Mutants of a nanobody designed against the transcriptional antiterminator Rof

Target, Rof from Campylobacterales: MDKKYTPVPCAFYDEFEVAAVKGQICEIVYLENDVEKIIKSKIINLQTKDKEEFVILENNQKIRLDFIQLFNGESPKNKKYC

Starting nanobody, numbered sequentially along the chain: QVQLVESGGGLVQAGGSLRLSCAASGFTISGRANAWFRRAPGKEREFVAAIASRRGSTFYTDSVKGRFTISRDHAKNTVSLQMNSLRPEDTAVYYCATFHLGSGSFYWGQGTRVTVSA

Modelled complex:
């Protein structure tokens, strides 16, 4: 069974959104099957499906936001909730 | 018809101010990220400022922080860029843009020219 989505802080979401707008190459540390992975990529889109939120990368890889541990060295724990 | 129309550009002396406006029609700016980009002569288009879709957080490229302010008026369906303490290196065509989530595409305006004389 898939882990239930936990919404990320609004400030964290805003970072992904503006990174996509800027066309910035981002460093993303995320969990995939409980294994930590690192990728450097532009974010080409943000997607919401079934109340879950995702970033879409250049290779069309899709990462659910609550699996992201660090974004450009920043943790969601350091971000304000809305 | 979807359209973004910039206005407010012109010639200004260094140290002066300009306010750019971007009027959206055919869609609402609410719920979207809104941004300004600029293209200086002989250079690639670069990011200037953005306002995030949800809570309206603002972001700026380093060279304009403290001088430029992005804002929006949901009732007028407009995005603005207040540019203070202008420098010759701010000379560029300024473009309004709106990022459409889902499709991942930008809507772009035609641009408005800003010239800052020494």
């Amino acid at each position: 069974m898939d882990k239930k989505y936990t919404p990320v802080p609004c400030a964290f979401y805003d970072e992904f959104e503006v990174a996509a707008v800027k066309g910035q190459i981002c460093e993303i540390v995320y969990l995939e099957n409980d294994v930590e992975k690192i990728i450097k990529s532009k974010i080409i889109n943000l997607q919401t499906k079934d109340k879950e939120e995702f970033v879409i990368l250049e290779n069309n890889q899709k990462i659910r936001l609550d699996f992201i541990q660090l974004f450009n060295g920043e943790s969601p724990k350091n971000k304000k909730y809305c | 018809q979807v359209q973004l129309v910039e206005s407010g550009g012109g010639l200004v002396q260094a140290g002066g101010s300009l306010r750019l406006s971007c009027a959206a029609s055919g869609f609402t700016i609410s719920g979207r990220a809104n941004a300004w980009f600029r293209r200086a002569p002989g250079k690639e288009r670069e990011f200037v400022a953005a306002i995030a879709s949800r809570r309206g957080s603002t972001f700026y490229t380093d060279s304009v922080k403290g001088r430029f302010t992005i804002s929006r008026d949901h009732a007028k369906n407009t995005v603005s860029l207040q540019m203070n303490s202008l420098r010759p290196e701010d000379t560029a065509v300024y473009y309004c843009a709106t990022f459409h989530l889902g499709s991942g595409s930008f809507y772009w305006g035609q641009g408005t020219r800003v010239t800052v004389s020494a």

All structures and all shifts in binding were computed predictions, and none was confirmed by measurement.

The first mutant was Arg54Ser + Phe59Met. In the binder's CDR2, Arg54 lay against target Tyr13 and formed a salt bridge with target Glu53, while Phe59 covered target Asp14, Glu15 and Val18. Predicted binding showed a loss relative to the starting design, which remained the current lead. Ser54 hydrogen-bonded to target Asp14, and Met59 touched target Val18 and Lys22. These contacts probably did not make up for the missing salt bridge.

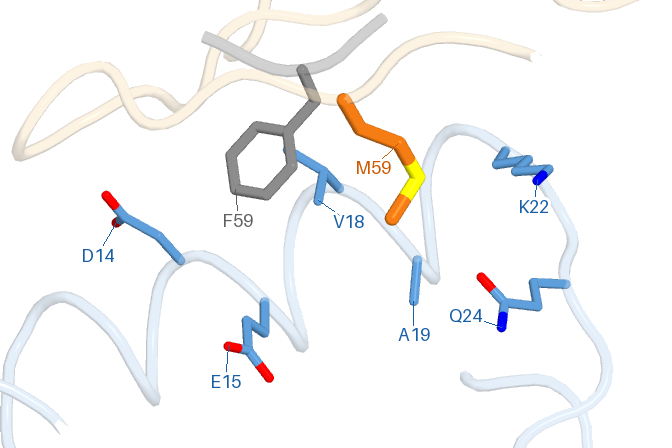
Phe59Met, with the old side chain in gray, the new one in orange and target residues, including Asp14, Glu15, Val18 and Lys22, in blue. These views use one predicted model apiece and draw its polar contacts as dashes; the description keeps to bonds found in a majority of the models.

Arg54Trp + Leu101Tyr replaced the same arginine and a CDR3 leucine that rested on target Leu46. Owing to these changes, the complex was predicted to weaken. Trp54 lay against target Cys10 and Tyr13, and Tyr101 added hydrogen bonds to target Glu17 and Asn45. Aromatic surface was apparently no substitute for the charge pair, although the tyrosine may have shared the blame.

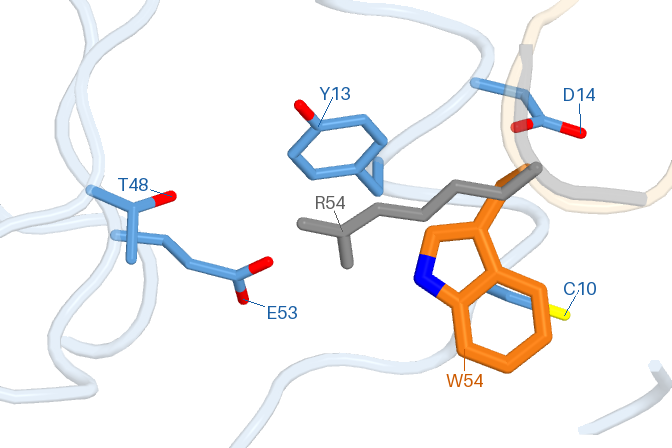
Arg54Trp beside target Cys10, Tyr13 and Glu53.

Ala33Pro + Phe106Met altered a CDR1 alanine touching target Glu17 and a CDR3 phenylalanine touching target Val21. With both applied, binding was expected to strengthen, and this mutant became the current lead. Pro33 reached Val21 as well as Glu17, while Met106 only grazed Val21. The proline ring may have taken over covering this nonpolar helix residue while also stiffening its own loop.

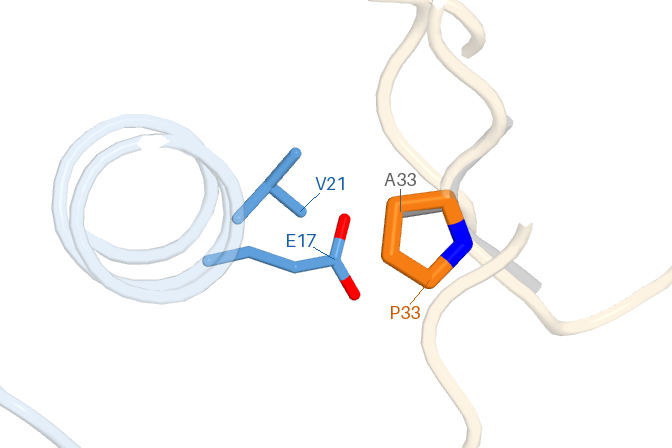
Ala33Pro with target Glu17 and Val21.

Pro33Ala + Phe99Tyr removed that proline and added a hydroxyl to the CDR3 ring lying over target Ala20 and Val21. Computed binding fell below that of the current lead. Ala33 lost touch with Val21, whereas Tyr99 kept the ring's contacts and hydrogen-bonded to the backbone of target Ile44. Thinner coverage of Val21 was a plausible cause.

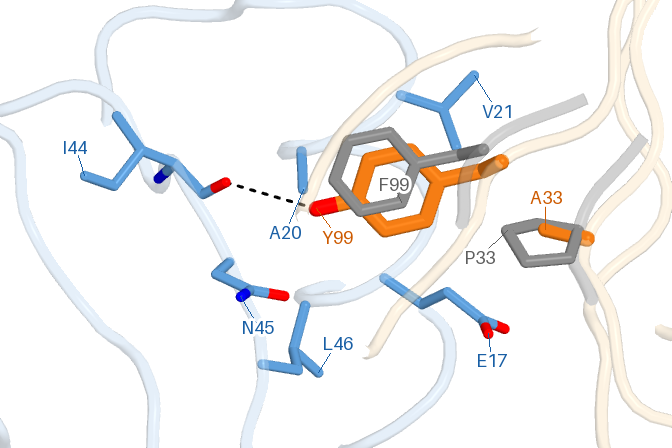
Pro33Ala + Phe99Tyr near target Glu17, Ala20, Val21 and Ile44.

Gly102Ala + Met106Asp changed a CDR3 glycine whose backbone bonded to target Asn45, along with the methionine at the edge of target Val21. The modelled complex weakened as a result. Ala102 kept the bond, but Asp106 found no stable partner, binder Leu101 shifted off target Leu46, and binder Phe99 lost target Ala20. Either the added methyl or the new charge may have unsettled CDR3.

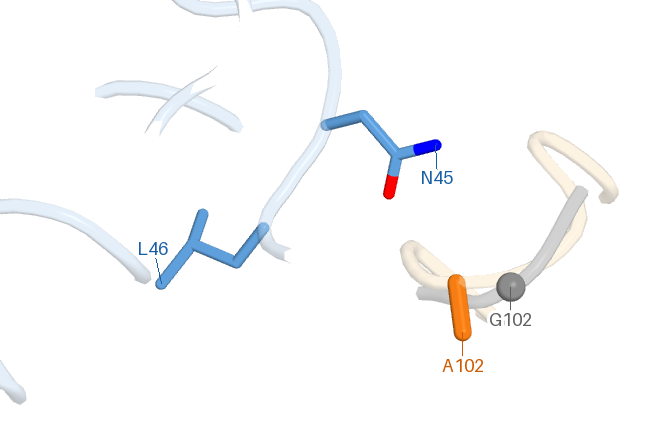
Gly102Ala beside target Asn45 and Leu46.

Leu101Val + Ser103Thr also lay in CDR3, where Leu101 touched target Leu46 and made a backbone hydrogen bond to target Asn45, which Ser103 only brushed. Once these were applied, the predicted association strengthened, and both were carried into the current lead. The new residues made the same contacts as the old. Elsewhere, binder Arg54 and Arg55 gained backbone bonds to target Asp14, while binder Gly102 lost its bond to Asn45. The benefit may have come from a shift in how the nanobody sat.

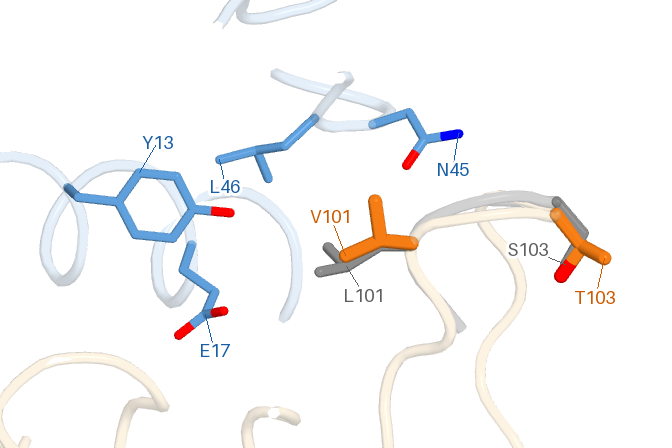
Leu101Val + Ser103Thr near target Asn45 and Leu46.

Pro33Ala + Ser105Lys exchanged the proline on target Glu17 and Val21 and a CDR3 serine with no lasting target contact. The binding prediction came out as a loss against the current lead. Lys105 also found no partner, and Ala33 again gave up Val21. Losses in both mutants that restored the alanine suggested that the proline mattered.

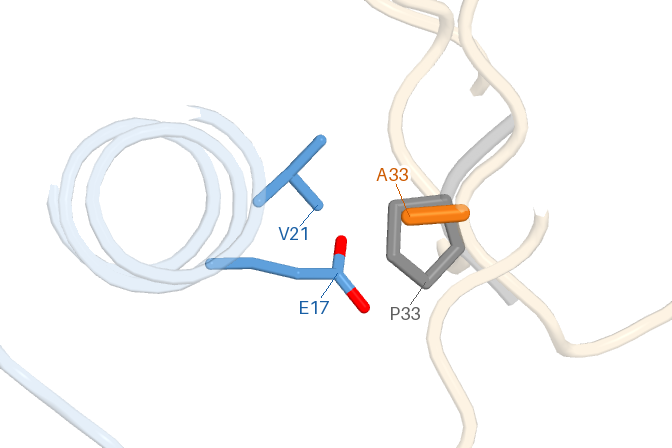
Pro33Ala with target Glu17 and Val21.

Arg55Leu + Phe59Ser followed in CDR2. Arg55 touched target Cys10, Ala11 and Lys80 and bonded to the backbone of target Tyr81, while Phe59 lay on target Glu15 and Val18. Owing to this pair, the complex was predicted to strengthen, and the mutant became the current lead. Leu55 nestled among target Cys10, Ala11, Lys80 and Cys82, and Ser59 made only glancing contact. Leucine probably suited this patch because it offered nonpolar surface without holding a positive charge beside Lys80.

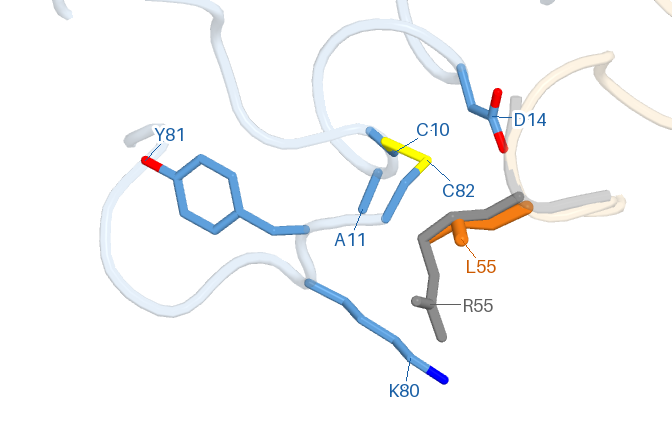
Arg55Leu among target Cys10, Ala11, Lys80, Tyr81 and Cys82.

Ala50Phe + Gly102His enlarged a CDR2 residue that skimmed target Val21 and a CDR3 residue that skimmed target Asn45. With these in place, binding was expected to weaken sharply. Phe50 pressed against target Glu17, Val18 and Val21, His102 stayed peripheral, and binder Ser57 lost its hydrogen bonds and packing with target Asp14. The bulky phenyl ring may have levered CDR2 away from the helix.

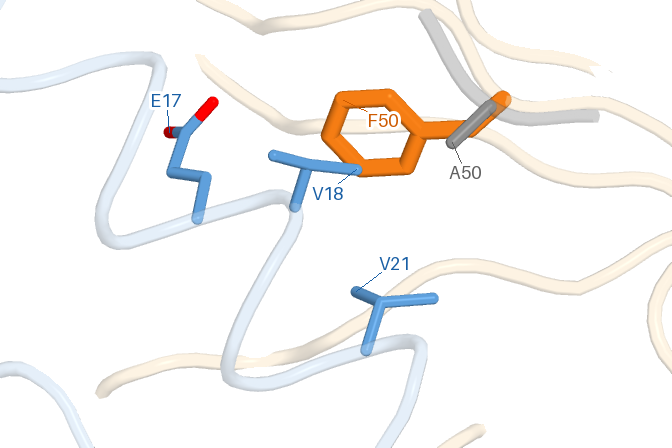
Ala50Phe facing target Glu17, Val18 and Val21.

Ala52Leu + Leu55Arg changed a CDR2 alanine seated on target Asp14 and the leucine in the patch around target Cys10. Predicted binding showed a large loss relative to the current lead. Leu52 spread onto target Glu17 and Val18, and Arg55 formed a salt bridge with Asp14, but binder Arg54 and Ser57 lost their backbone bonds to that aspartate. Position 52 probably had too little room for leucine.

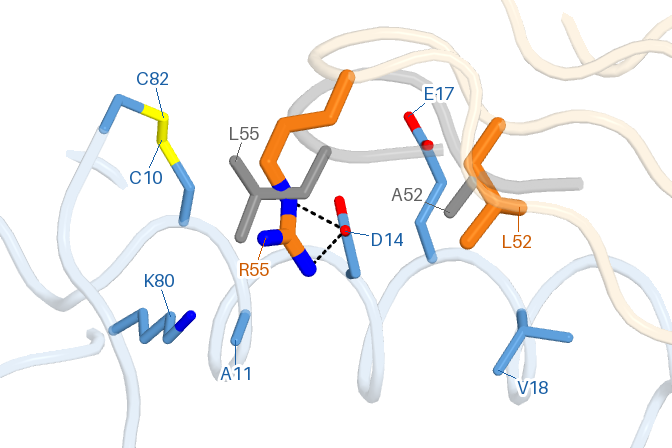
Ala52Leu + Leu55Arg near target Cys10, Asp14, Glu17, Val18 and Cys82.

Ser53Arg + Ser59Trp replaced two CDR2 serines, the first hydrogen-bonded to target Glu17 and the second just within reach of target Val18 and Lys22. The changes left the modelled complex weaker. Arg53 formed a salt bridge with Glu17 and bonded to target Tyr13, and Trp59 covered target Glu15 and Val18. Binder Ser57, however, came away from target Asp14, which may have outweighed these additions.

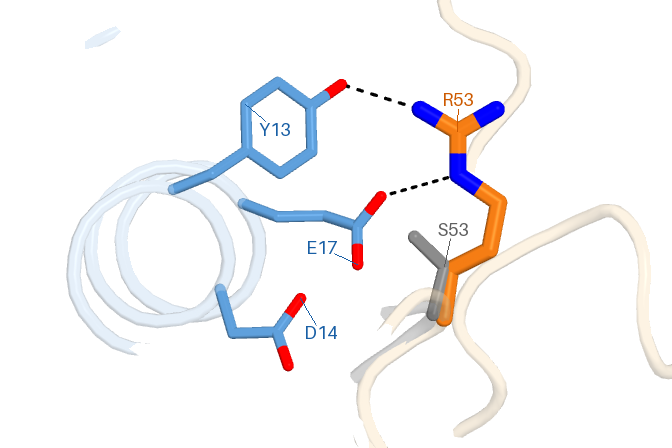
Ser53Arg with target Tyr13, Asp14 and Glu17.

Ser53Val + Arg54Tyr exchanged the binder's hydroxyl partner for target Glu17 and its charged partner for target Glu53. When both were applied, predicted binding dropped steeply. Val53 kept the backbone bond to Glu17, and Tyr54 lay against target Cys10, Tyr13 and Cys82. Neutral packing seemed a poor trade for polar side-chain links to these acidic residues.

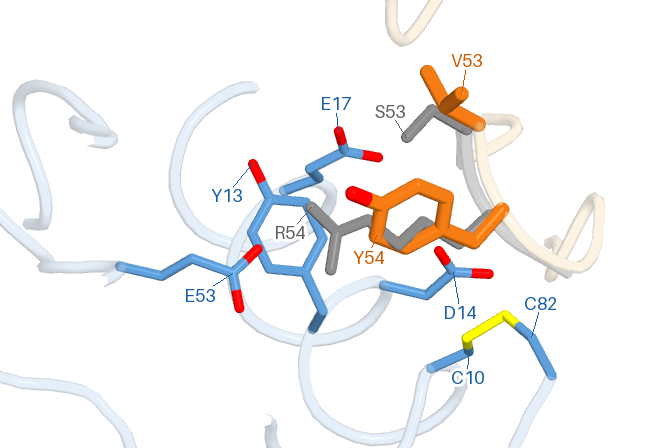
Ser53Val + Arg54Tyr near target Cys10, Tyr13, Glu17, Glu53 and Cys82.

Ser53Glu + His100Phe altered the same serine and a CDR3 histidine in faint contact with target Asn45. Computed binding was roughly at parity with the current lead, which was retained. The binder's new glutamate kept the backbone bond to target Glu17 despite their like charges, and Phe100 remained marginal. The contacts did not explain this tolerance, but it suggested that the serine hydroxyl was dispensable.

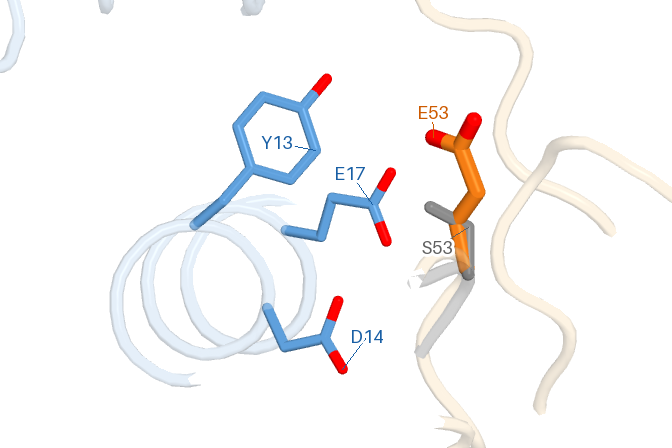
Ser53Glu with target Tyr13, Asp14 and Glu17.

Arg54His + Gly104Ser changed the arginine spanning target Cys10, Tyr13 and Glu53, and a CDR3 glycine on the fringe of target Ile44 and Asn45. Owing to these changes, the complex was predicted to weaken greatly. His54 added contacts with target Asp14 and Cys82, but the salt bridge disappeared and binder Ser57 let go of Asp14. Histidine was probably too short and too weakly charged to stand in for arginine.

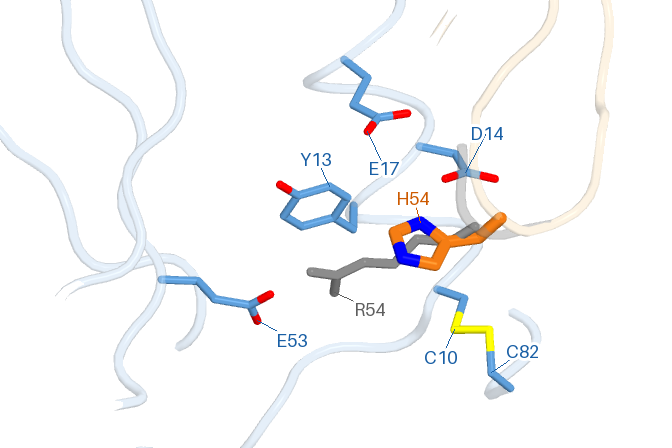
Arg54His among target Cys10, Tyr13, Asp14, Glu53 and Cys82.

Arg54Thr + Gly56Tyr replaced that salt-bridging arginine and a CDR2 glycine that hardly met target Asp14. With this pair applied, binding was expected to be much weaker. Thr54 hydrogen-bonded to Asp14 and the backbone of target Cys10, Tyr56 added little, and binder Ser57 lost its backbone bond to Asp14. New local bonds again appeared unable to replace the link to target Glu53.

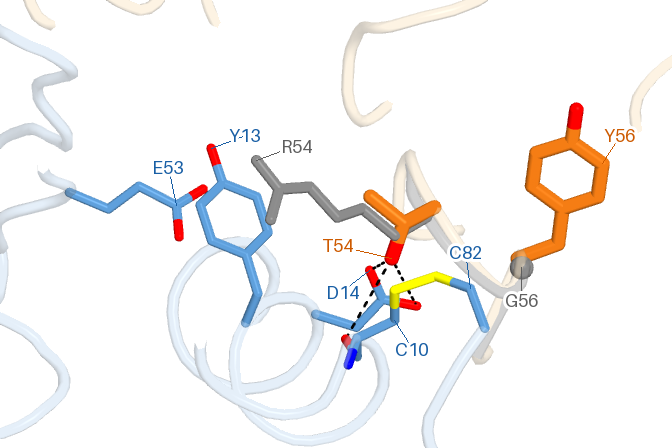
Arg54Thr + Gly56Tyr near target Cys10, Tyr13, Asp14 and Glu53.

Leu55Asn + Ser59Thr changed the leucine among target Cys10, Ala11, Lys80 and Cys82 and the serine near target Val18. The predicted result was a loss of binding relative to the current lead. Thr59 settled against Val18, while Asn55 kept only Cys10 from that patch, plus its backbone bond to target Asp14. A polar amide likely filled the site less well than leucine.

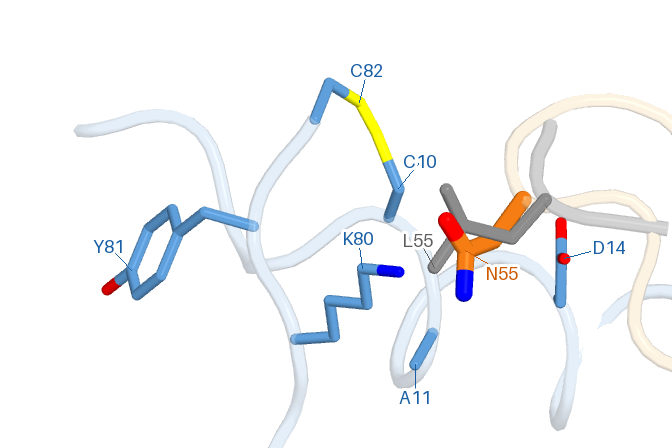
Leu55Asn among target Cys10, Ala11, Lys80 and Cys82.

Ser53Met + Arg54Ile put nonpolar side chains where the binder had bonded to target Glu17 and Glu53. The modelled complex became far weaker. Met53 lay along Glu17 and Ile54 against target Cys10 and Tyr13, but the salt bridge was gone, and binder Phe37, Leu55 and Ser57 each lost some contact. As with the other replacements at position 54, the missing charge was the likeliest cause.

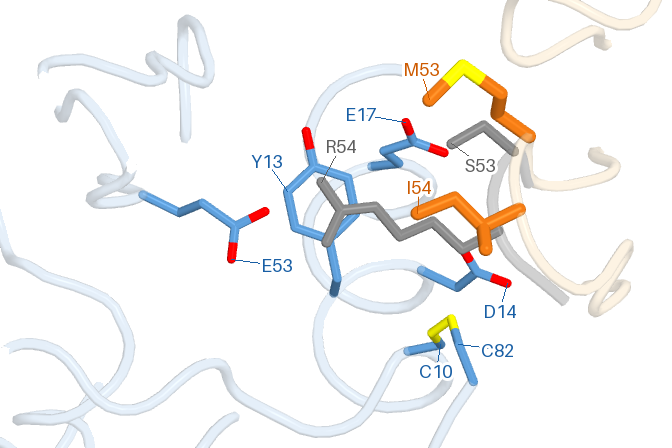
Ser53Met + Arg54Ile near target Cys10, Tyr13, Glu17 and Glu53.

Leu55Arg + Phe99Tyr altered the leucine in the patch around target Cys10 and the ring over target Ala20, Val21 and Asn45. When these were applied, binding was expected to weaken. Tyr99 bonded to the backbone of target Ile44. Arg55 bonded to that of target Tyr81, but lost target Cys82 and sat close to target Lys80. Charge repulsion may have been responsible, as may the cost of stripping water from the tyrosine hydroxyl.

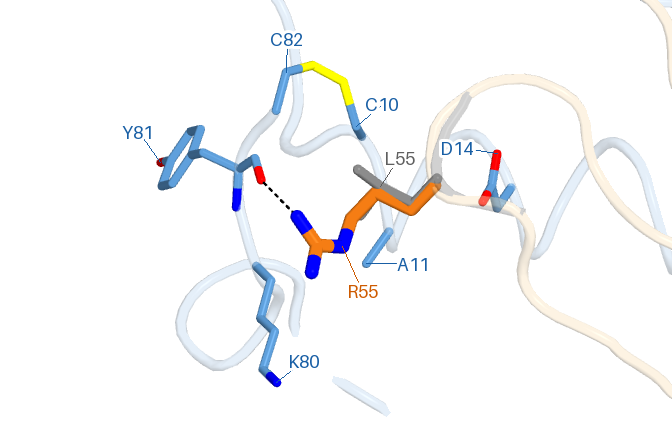
Leu55Arg among target Cys10, Ala11, Lys80, Tyr81 and Cys82.

The best design carried Ala33Pro + Arg55Leu + Phe59Ser + Leu101Val + Ser103Thr + Phe106Met. It was predicted to bind far better than the starting nanobody, and its interface was modelled with confidence.

Final sequence: QVQLVESGGGLVQAGGSLRLSCAASGFTISGRPNAWFRRAPGKEREFVAAIASRLGSTSYTDSVKGRFTISRDHAKNTVSLQMNSLRPEDTAVYYCATFHVGTGSMYWGQGTRVTVSA

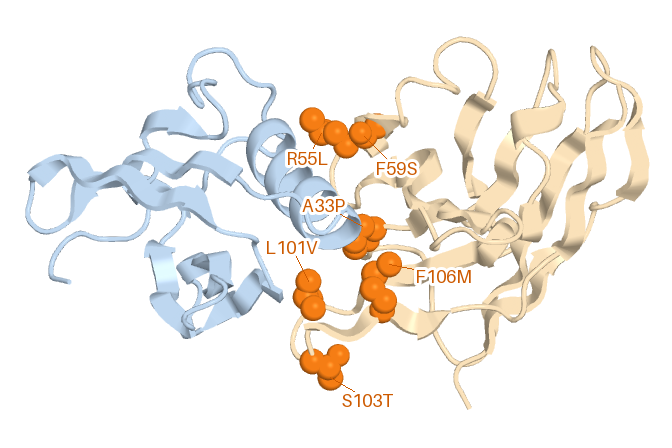
The whole final complex, with the target in pale blue, the binder in pale orange and side chains that differ from the start as orange spheres.

Because every mutant carried two changes, preferences at single positions remained inferences. The predictions favored a CDR2 fitted closely to the target helix around Asp14 and Glu17. On the binder, this meant a small Ala52, a backbone bond from position 53 to target Glu17, Arg54 reaching target Glu53, a nonpolar Leu55 beside target Cys10 and Cys82, and Ser57 hydrogen-bonded to target Asp14. They also favored nonpolar cover farther along, with binder Pro33, Phe99 and framework Phe37 around target Val21, framework Phe47 against target Lys22, and binder Val101 on target Leu46.

The predictions disfavored mutants that replaced binder Arg54, returned position 33 to alanine, placed arginine or asparagine at 55 or tyrosine at 99, or added bulk at 50 or 52. Serine sufficed at 59. Extra contacts brought no predicted gain when they came at the expense of the salt bridge to target Glu53 or the hold of binder Ser57 on target Asp14.